The target is a CBS domain-containing protein from Streptosporangiaceae.

Target sequence: MQVKDVMGTVAIAVRQNASFAELVATMRRFKVGAVAVIDADRRPVGVVSEDDLLLKEIGDHRHGAALLQSRKRREEQHKAAGAFAGQIMTSPAITVTAGTPVREAARLMHAHRIKQLPVIDAMTGKIVGTVHQGDLLKIFQ

Starting minibinder sequence: GVTISEDKALGLAIVSYYPPGDPINPAVELFIDLEKLAKIADGLEDMRRRIQALADELEEVGNE

Modelled complex:
Amino acid sequence: MQVKDVMGTVAIAVRQNASFAELVATMRRFKVGAVAVIDADRRPVGVVSEDDLLLKEIGDHRHGAALLQSRKRREEQHKAAGAFAGQIMTSPAITVTAGTPVREAARLMHAHRIKQLPVIDAMTGKIVGTVHQGDLLKIFQ
Amino acid sequence: GVTISEDKALGLAIVSYYPPGDPINPAVELFIDLEKLAKIADGLEDMRRRIQALADELEEVGNE
Repeated sequence: MQVKDVMGTVAIAVRQNASFAELVATMRRFKVGAVAVIDADRRPVGVVSEDDLLLKEIGDHRHGAALLQSRKRREEQHKAAGAFAGQIMTSPAITVTAGTPVREAARLMHAHRIKQLPVIDAMTGKIVGTVHQGDLLKIFQ
Repeated sequence: GVTISEDKALGLAIVSYYPPGDPINPAVELFIDLEKLAKIADGLEDMRRRIQALADELEEVGNE
């Protein structure tokens, strides 16, 4: 069983300049927990997950209401002004090819604590798909 | 805006969203396997509609 047998019909990616709002809307609209981040040559450079977005929000919260409010407000303004995919992504991208065994893809997701792998063309490095943790779990039932 | 293109060498349709004010650099791109898509009726148009809905949502927020 290879990645090509389980990967979705559609790979969903954003460019490094994608805003926080574009990331959230993309994940919501396409019902994915992560998106690949690609450069102008369509090569994966990272992945943004819901966990990456959530950890950013958790990192903005501190104990102590008065202290957290002042620092939280400043961090929220900075985050809104500068929170782009290239800044919040997990990098470098961990990738596979269409011929990668599903068990190896699962091992990589576990080892790197990631839930999605960009699938690349081996000759060009360009994205051709994505495989999500949920895709793999359906096969191991 | 939303555009559709093809990479025949890789067998992909590409649907790209360009935010207002940047007609050169897309923010979101979909890469769709044409072989698998041929097995799904209206699949490319469905993907175009979904990314267009995304574009509309983002532009509505930006009009605040």

Every structure and binding outcome here is a computational prediction; none has been measured.

Is complex formation favoured or disfavoured by the binder swaps Glu29Lys and Ala53Gly? Glu29, in strand 3, forms a backbone hydrogen bond with target Ala13, while Ala53, in helix 2, grazes target Arg29.

Result: Disfavoured, by prediction, so the starting design stays. Lys29 keeps the backbone bond, but Gly53 has no steady contact, and packing on target Ala13, Arg15 and Ala25 is lost elsewhere. Lysine may be unwelcome near the positive target Arg15, and glycine may loosen the helix.

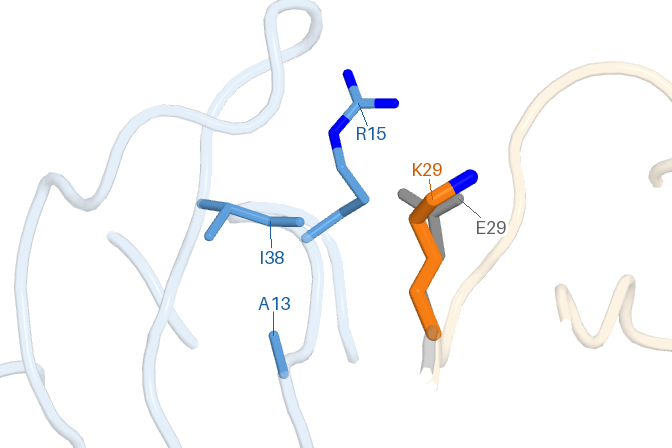
Glu29Lys, with the old side chain gray, the new one orange, and target Ala13, Arg15 and Ile38 blue. Here and below, any dashes link polar atoms that lie close in one sampled model; some don't hold up in repeat predictions, and the text doesn't count them.

Is binding diminished in the design with Asn25Glu and Ala53Asp? The binder's loop residue Asn25 only brushes target Arg15, as Ala53 does target Arg29.

Result: No, predicted binding is about the same, and neither swap is kept. Glu25 gains a salt bridge with target Arg15, but binder Asp33 and Lys36 lose hydrogen bonds to target Thr9 and Lys4, respectively. Gains and losses may cancel.

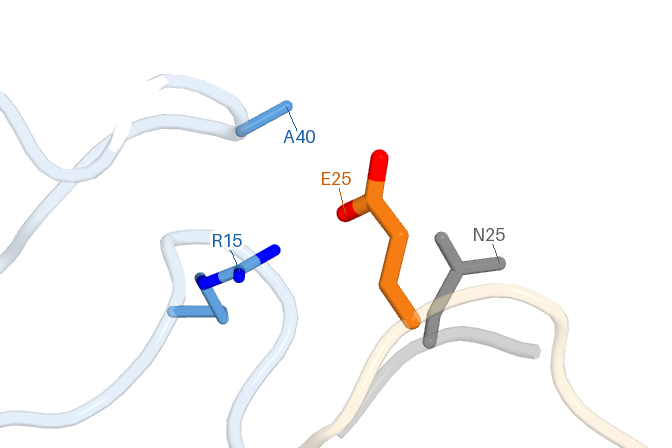
Asn25Glu beside target Arg15 and Ala40.

What do Asp7Gln, Leu12Met, Glu29Asn and Leu58Tyr do to binding? Asp7 in strand 1 forms a salt bridge with target Arg42, and Leu12 in strand 2 rests on target Val128. Glu29 pairs with target Ala13, and Leu58 in helix 2 meets target Glu22 and Ala25.

Result: They are predicted to impair it greatly and are dropped. Met12 and Asn29 preserve the old contacts, and Tyr58 adds hydrogen bonds to target Glu22 and Thr26. However, Gln7 loses the salt bridge, and binder Leu10 leaves target Asp121, Lys126 and Val128. Those losses plausibly outweigh the new bonds.

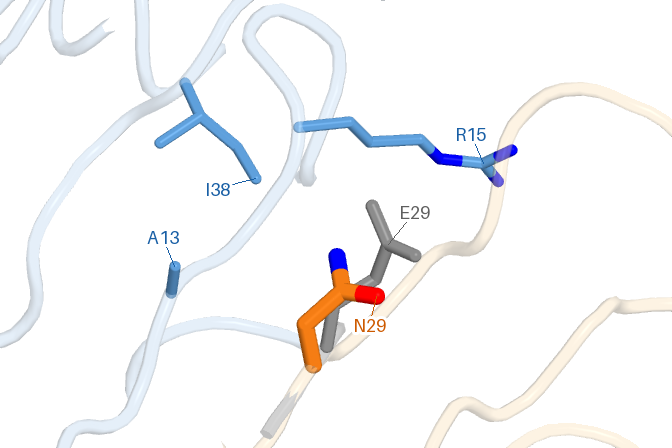
Glu29Asn with target Ala13, Arg15 and Ile38.

Do Asp7Pro, Leu12Tyr, Ile14Leu and Leu30Lys compromise binding? Asp7 and Ile14 both contact target Arg42, and Leu12 touches target Val128. Leu30, in strand 3, lies against target Val10, Ile12 and Phe30.

Result: Yes, predicted binding is severely compromised, and the starting design stays. The binder cannot be placed reliably, so there are no new contacts to read. A charged lysine facing a hydrophobic patch is one likely cost, and a proline that removes the charge and a backbone hydrogen-bond donor from strand 1 is another.

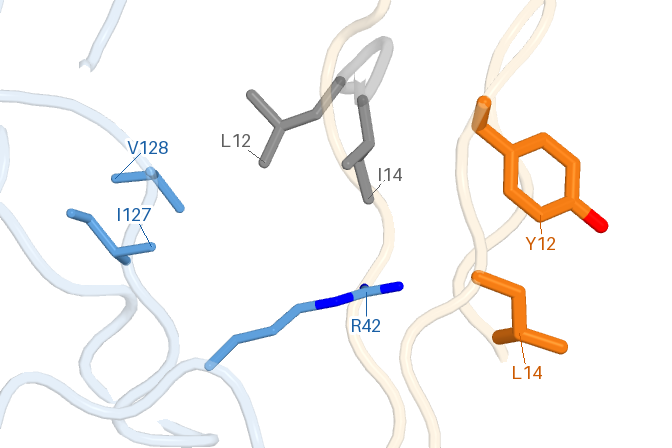
Leu12Tyr and Ile14Leu, laid onto the earlier design's pose, with target Arg42, Ile127 and Val128.

What consequence would you predict for target engagement from Asp7His, Val28Glu, Lys36Leu and Glu57Asp? Asp7 and Glu57 form salt bridges with target Arg42 and Arg29, respectively. Val28 in strand 3 skims target Ala13, Val14 and Thr26. Lys36 in helix 1 hydrogen-bonds to the backbone of target Lys4 and Met7 and leans on target Thr9.

Result: Probably far weaker engagement, so none is kept. Again, no dependable bound structure emerges. Leucine cannot make lysine's side-chain hydrogen bonds, and both salt bridges are put at risk, but the causes cannot be separated.

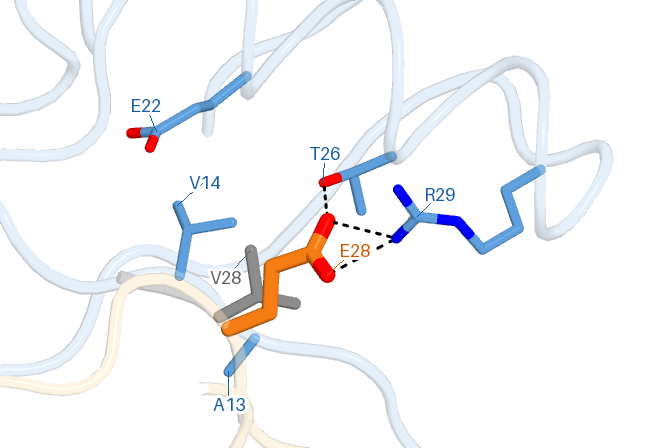
Val28Glu among target Ala13, Val14, Glu22, Thr26 and Arg29.

Is complex formation favoured or disfavoured by Ala27Leu, Glu29Phe, Asp33Asn and Glu64Asp? Along strand 3, Ala27, Glu29 and Asp33 bond backbone to backbone with target Arg15, Ala13 and Thr9, respectively. The binder's last residue, Glu64, has no lasting contact.

Result: Favoured, by prediction, and all four swaps enter the best design so far. The backbone bonds survive, and the side chains now join in. Leu27 reaches target Asn17, Ala18 and Glu22, Phe29 covers target Ala13, Arg15 and Ile38, and Asn33 settles against target Thr9. Larger nonpolar side chains at 27 and 29 probably bury more surface along the paired strands, though no swap is tested alone.

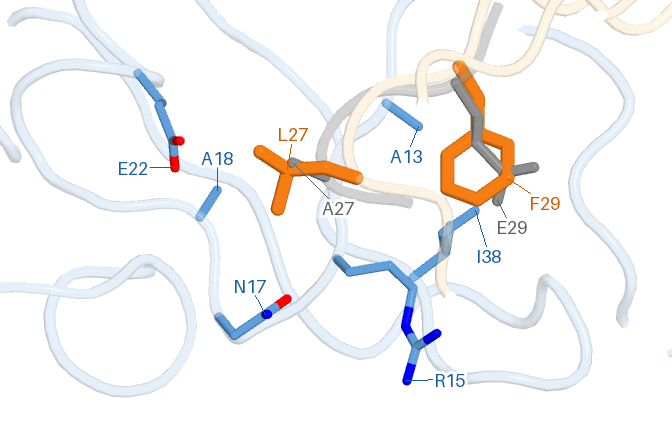
Ala27Leu and Glu29Phe with target Ala13, Arg15, Asn17, Ala18, Glu22 and Ile38.

Is binding diminished when Asp7Ser and Lys36Gln are added to this design? Asp7 still pairs with target Arg42, while Lys36 bonds to the backbone of target Lys4 and touches target Met7 and Thr9.

Result: Yes, predicted binding is greatly diminished, and both swaps are discarded. Ser7 makes no steady contact, binder Ile14 also leaves target Arg42, and Gln36 retains only target Thr9. The shorter, neutral side chains seem unable to replace the charged ones.

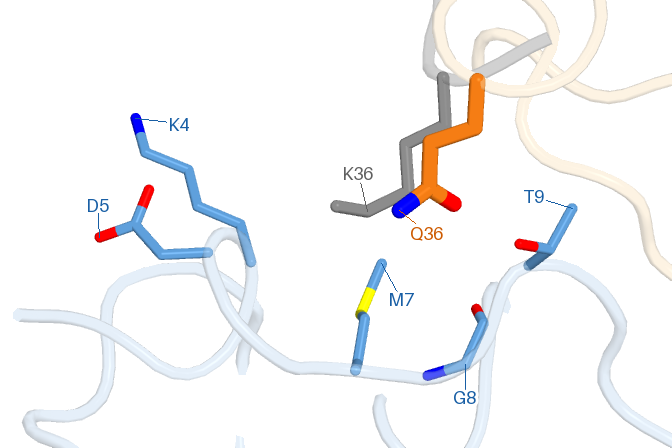
Lys36Gln near target Lys4, Asp5, Met7, Gly8 and Thr9.

What do Tyr17Trp and Leu30Val do to binding? Tyr17, in strand 2, has no steady contact with the target, while Leu30 sits on target Val10, Ile12 and Phe30.

Result: They are predicted to enhance it greatly, and both join the best design so far. Trp17 reaches target Glu22, and Val30 keeps target Ile12 and Phe30. Binder Val28 now packs against target Val14, and binder Leu37 against target Thr9. The larger indole ring may supply reach, while valine, which favours strands, may help strand 3 seat itself. Either or both could be responsible.

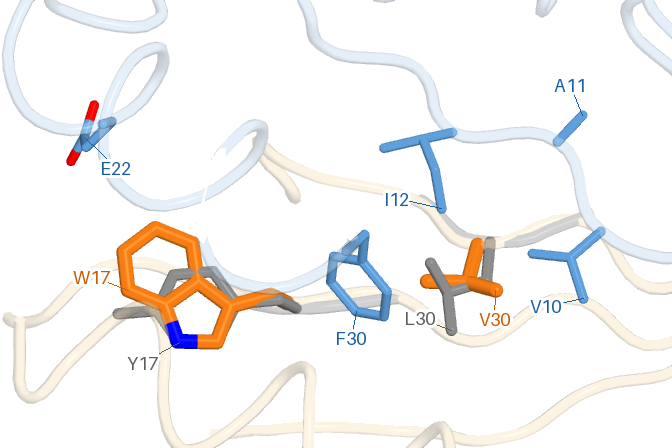
Leu30Val and Tyr17Trp with target Val10, Ala11, Ile12, Glu22 and Phe30.

Do Asp7Tyr and Phe31Tyr compromise binding? Asp7 holds its salt bridge to target Arg42. Phe31, in strand 3, bonds to the backbone of target Ala11 and nestles among target Ala13, Ile38, Arg42 and Ile127.

Result: Yes, modelled binding is badly compromised, and neither is kept. Tyr7 only grazes target Arg42. Tyr31 keeps the backbone bond, but its packing shifts to target Ala11, Ile127 and Val128, and binder Leu10 loses its contacts. The missing charge probably hurts, and the extra hydroxyl at 31 may fit this largely nonpolar site poorly.

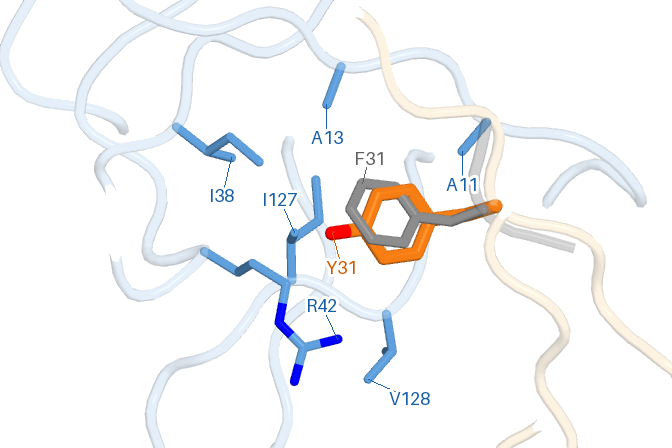
Phe31Tyr among target Ala11, Ala13, Ile38, Arg42, Ile127 and Val128.

How would you expect Phe31Trp and Lys36Trp to affect target engagement? Phe31 occupies the site around target Ile38 and Ile127, and Lys36 bonds to the backbone of target Lys4 and Met7.

Result: Much weaker engagement is expected, so both are dropped. Trp31 retains the old ring's partners, but Trp36 loses the hydrogen bonds and touches only target Thr9. Binder Val30 also leaves target Ile12. Losing the lysine is the more visible cost, although extra bulk at 31 may disturb the strand.

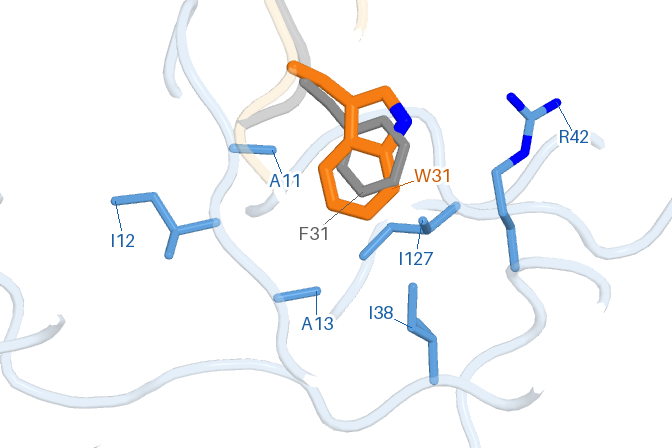
Phe31Trp with target Ala11, Ile12, Ala13, Ile38, Arg42 and Ile127.

Is complex formation favoured or disfavoured by Asp7Gly, Phe31Asn, Glu57Leu and Leu58Tyr? Asp7 and Phe31 both meet target Arg42. In helix 2, Glu57 forms a salt bridge with target Arg29 and, like Leu58, touches target Phe30.

Result: Strongly disfavoured, by prediction, and the best design so far is unchanged. The binder has no trustworthy placement. Removing two salt-bridging acids and a well-packed ring together probably takes away too much of the interface.

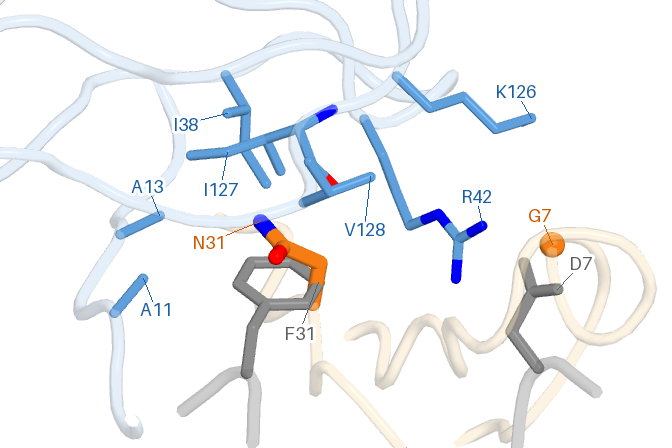
Phe31Asn and Asp7Gly, laid onto the earlier design's pose, near target Ala11, Ala13, Ile38, Arg42 and Ile127.

Is binding diminished in the design with Pro26Ser, Phe31Tyr, Leu58Trp and Asp64Trp? The loop residue Pro26 brushes target Arg15, Phe31's partners include target Arg42, and Leu58 touches target Phe30. Asp64 now rests on target Ala25 and forms a salt bridge with target Arg29.

Result: Yes, computed binding is diminished, and the swaps are set aside. Both tryptophans lie against target Arg29, but the salt bridge from position 64 is gone, and binder Tyr31 and Ile14 both miss target Arg42. Added aromatic surface apparently fails to repay those losses.

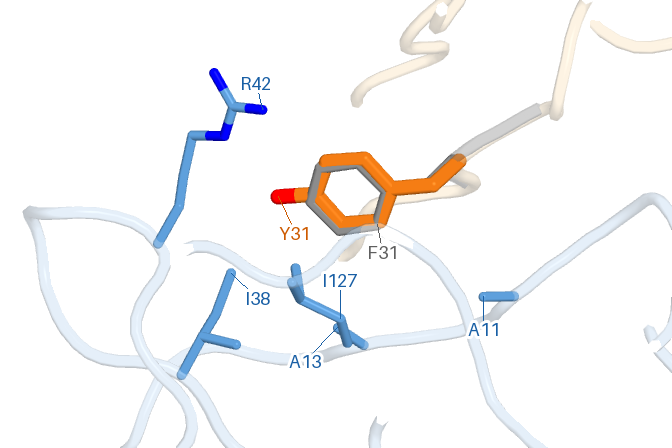
Phe31Tyr beside target Ala11, Ala13, Ile38, Arg42 and Ile127.

What do Leu12Ile, Pro26Asn, Asn33Thr and Leu58Ala do to binding? Leu12 contacts target Val128, Pro26 skims target Arg15, Asn33 bonds to the backbone of target Thr9, and Leu58 meets target Phe30.

Result: They sharply impair predicted binding and are not carried forward. Ile12 and Asn26 behave much like their predecessors, but Thr33 loses the backbone bond and Ala58 has no steady contact. Binder Trp17 and Val28 also lose packing. Fraying at the end of the strand pairing and less support from helix 2 may both contribute.

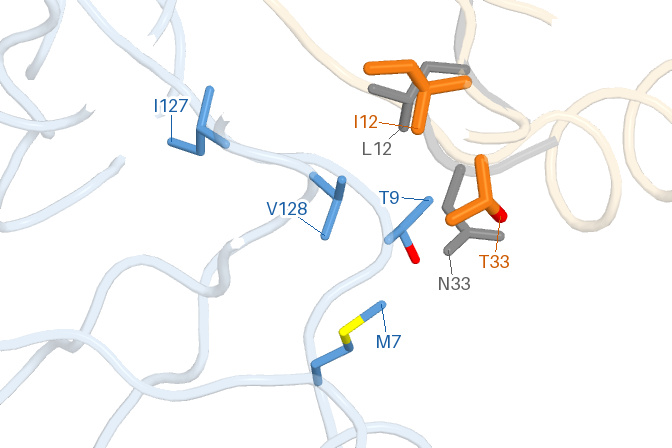
Asn33Thr and Leu12Ile with target Met7, Thr9, Ile127 and Val128.

Do Pro19Arg and Phe29Val compromise binding? Pro19, in a loop, lightly touches target Glu22. Phe29 pairs with the backbone of target Ala13 and lays its ring on target Arg15 and Ile38.

Result: Yes, binding is predicted to suffer, and neither stays. Arg19 gains a salt bridge with target Glu22 and a hydrogen bond to target Asn17, but binder Trp17 loses its contact with that glutamate. Val29 keeps the backbone bond and target Ile38 but no longer reaches target Arg15. The new polar contacts seem worth less than the lost aromatic packing.

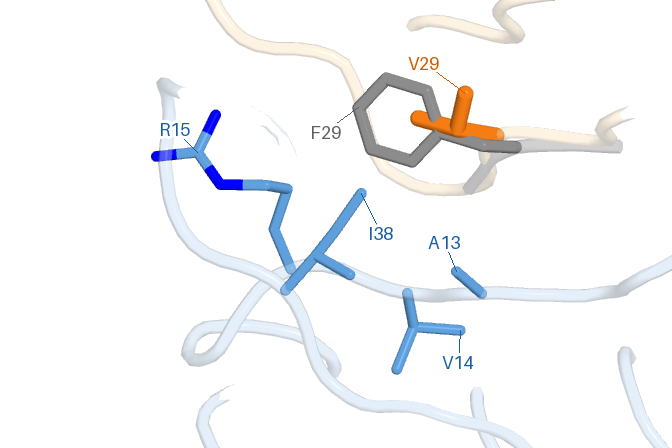
Phe29Val with target Ala13, Val14, Arg15 and Ile38.

What would you predict for target engagement with Val28Tyr and Val30Trp? Val28 sits against target Val14 and Thr26, and Val30 against target Ile12 and Phe30.

Result: Probably far weaker engagement, so the valines remain. Tyr28 adds hydrogen bonds to target Glu22 and Thr26, and Trp30 adds target Val10. Yet binder Trp17, Glu60 and Asp64 lose packing on target Glu22, Arg29 and Ala25, respectively. Two large rings on the same face of the strand may push neighbouring parts of the binder away.

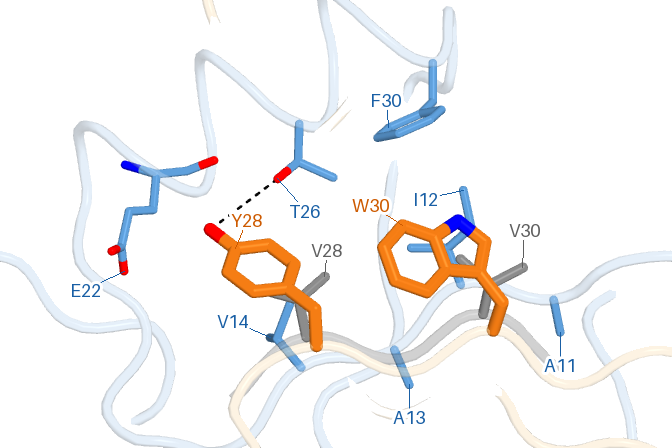
Val28Tyr and Val30Trp near target Ile12, Val14, Glu22, Thr26 and Phe30.

Is complex formation favoured or disfavoured by Asp7Gly and Leu58Met? Asp7 pairs its charge with target Arg42, and Leu58 leans on target Phe30.

Result: Heavily disfavoured in the prediction, and both are rejected. Neither new residue holds a steady contact, and binder Trp17, Val28 and Glu57 lose packing too. The missing salt bridge is a likely cause, since every design that replaces Asp7 fares far worse, though always alongside other swaps.

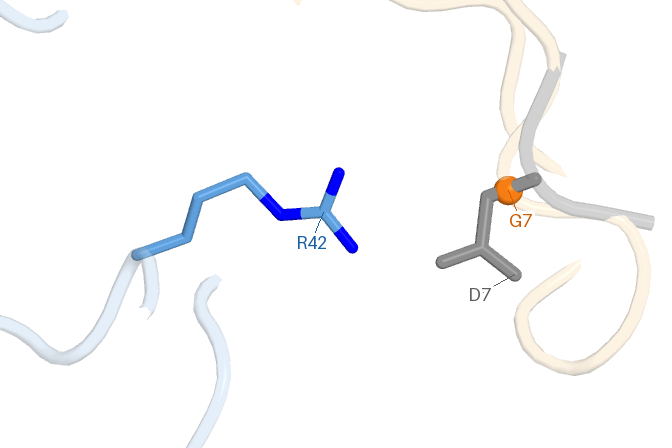
Asp7Gly beside target Arg42.

The best design overall carries Tyr17Trp, Ala27Leu, Glu29Phe, Leu30Val, Asp33Asn and Glu64Asp, and is predicted to bind far better than the starting design.

Final sequence: GVTISEDKALGLAIVSWYPPGDPINPLVFVFINLEKLAKIADGLEDMRRRIQALADELEEVGND

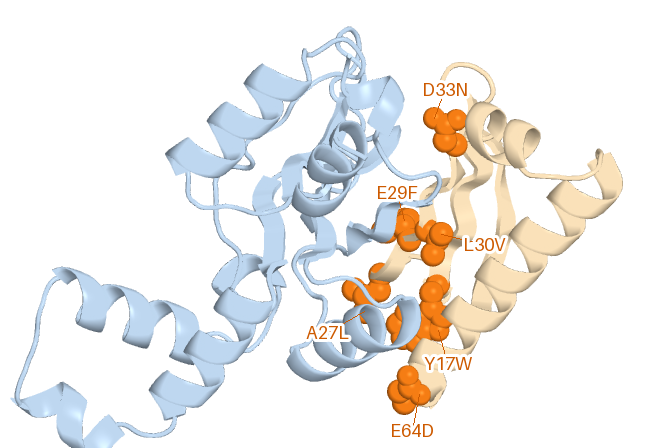
The whole final complex, with the target pale blue, the binder pale orange, and side chains that differ from the start as orange spheres.

The predictions favour a binder whose strand 3 pairs, through positions 27, 29, 31 and 33, with the backbone of target Arg15, Ala13, Ala11 and Thr9. The preferred side chains there are leucine at 27, phenylalanines at 29 and 31 around target Ile38, and asparagine at 33. Between them, compact nonpolar residues at 28 and 30 suit target Val14, Ile12 and Phe30.

Around this strand, the predictions favour binder Asp7 opposite target Arg42, Lys36 reaching the backbone of target Lys4 and Met7, and Trp17 against target Glu22. The best design also has acids at 57 and 64 for target Arg29, leucines at 10 and 12 on target Val128, and Leu58 on target Phe30.

Designs fare worse in prediction when they replace Asp7, Phe31 or Lys36, or put charges or large rings at 28 and 30, and new polar contacts do not help where existing contacts are lost. Because the swaps always come in groups, each preference at a single position remains an inference.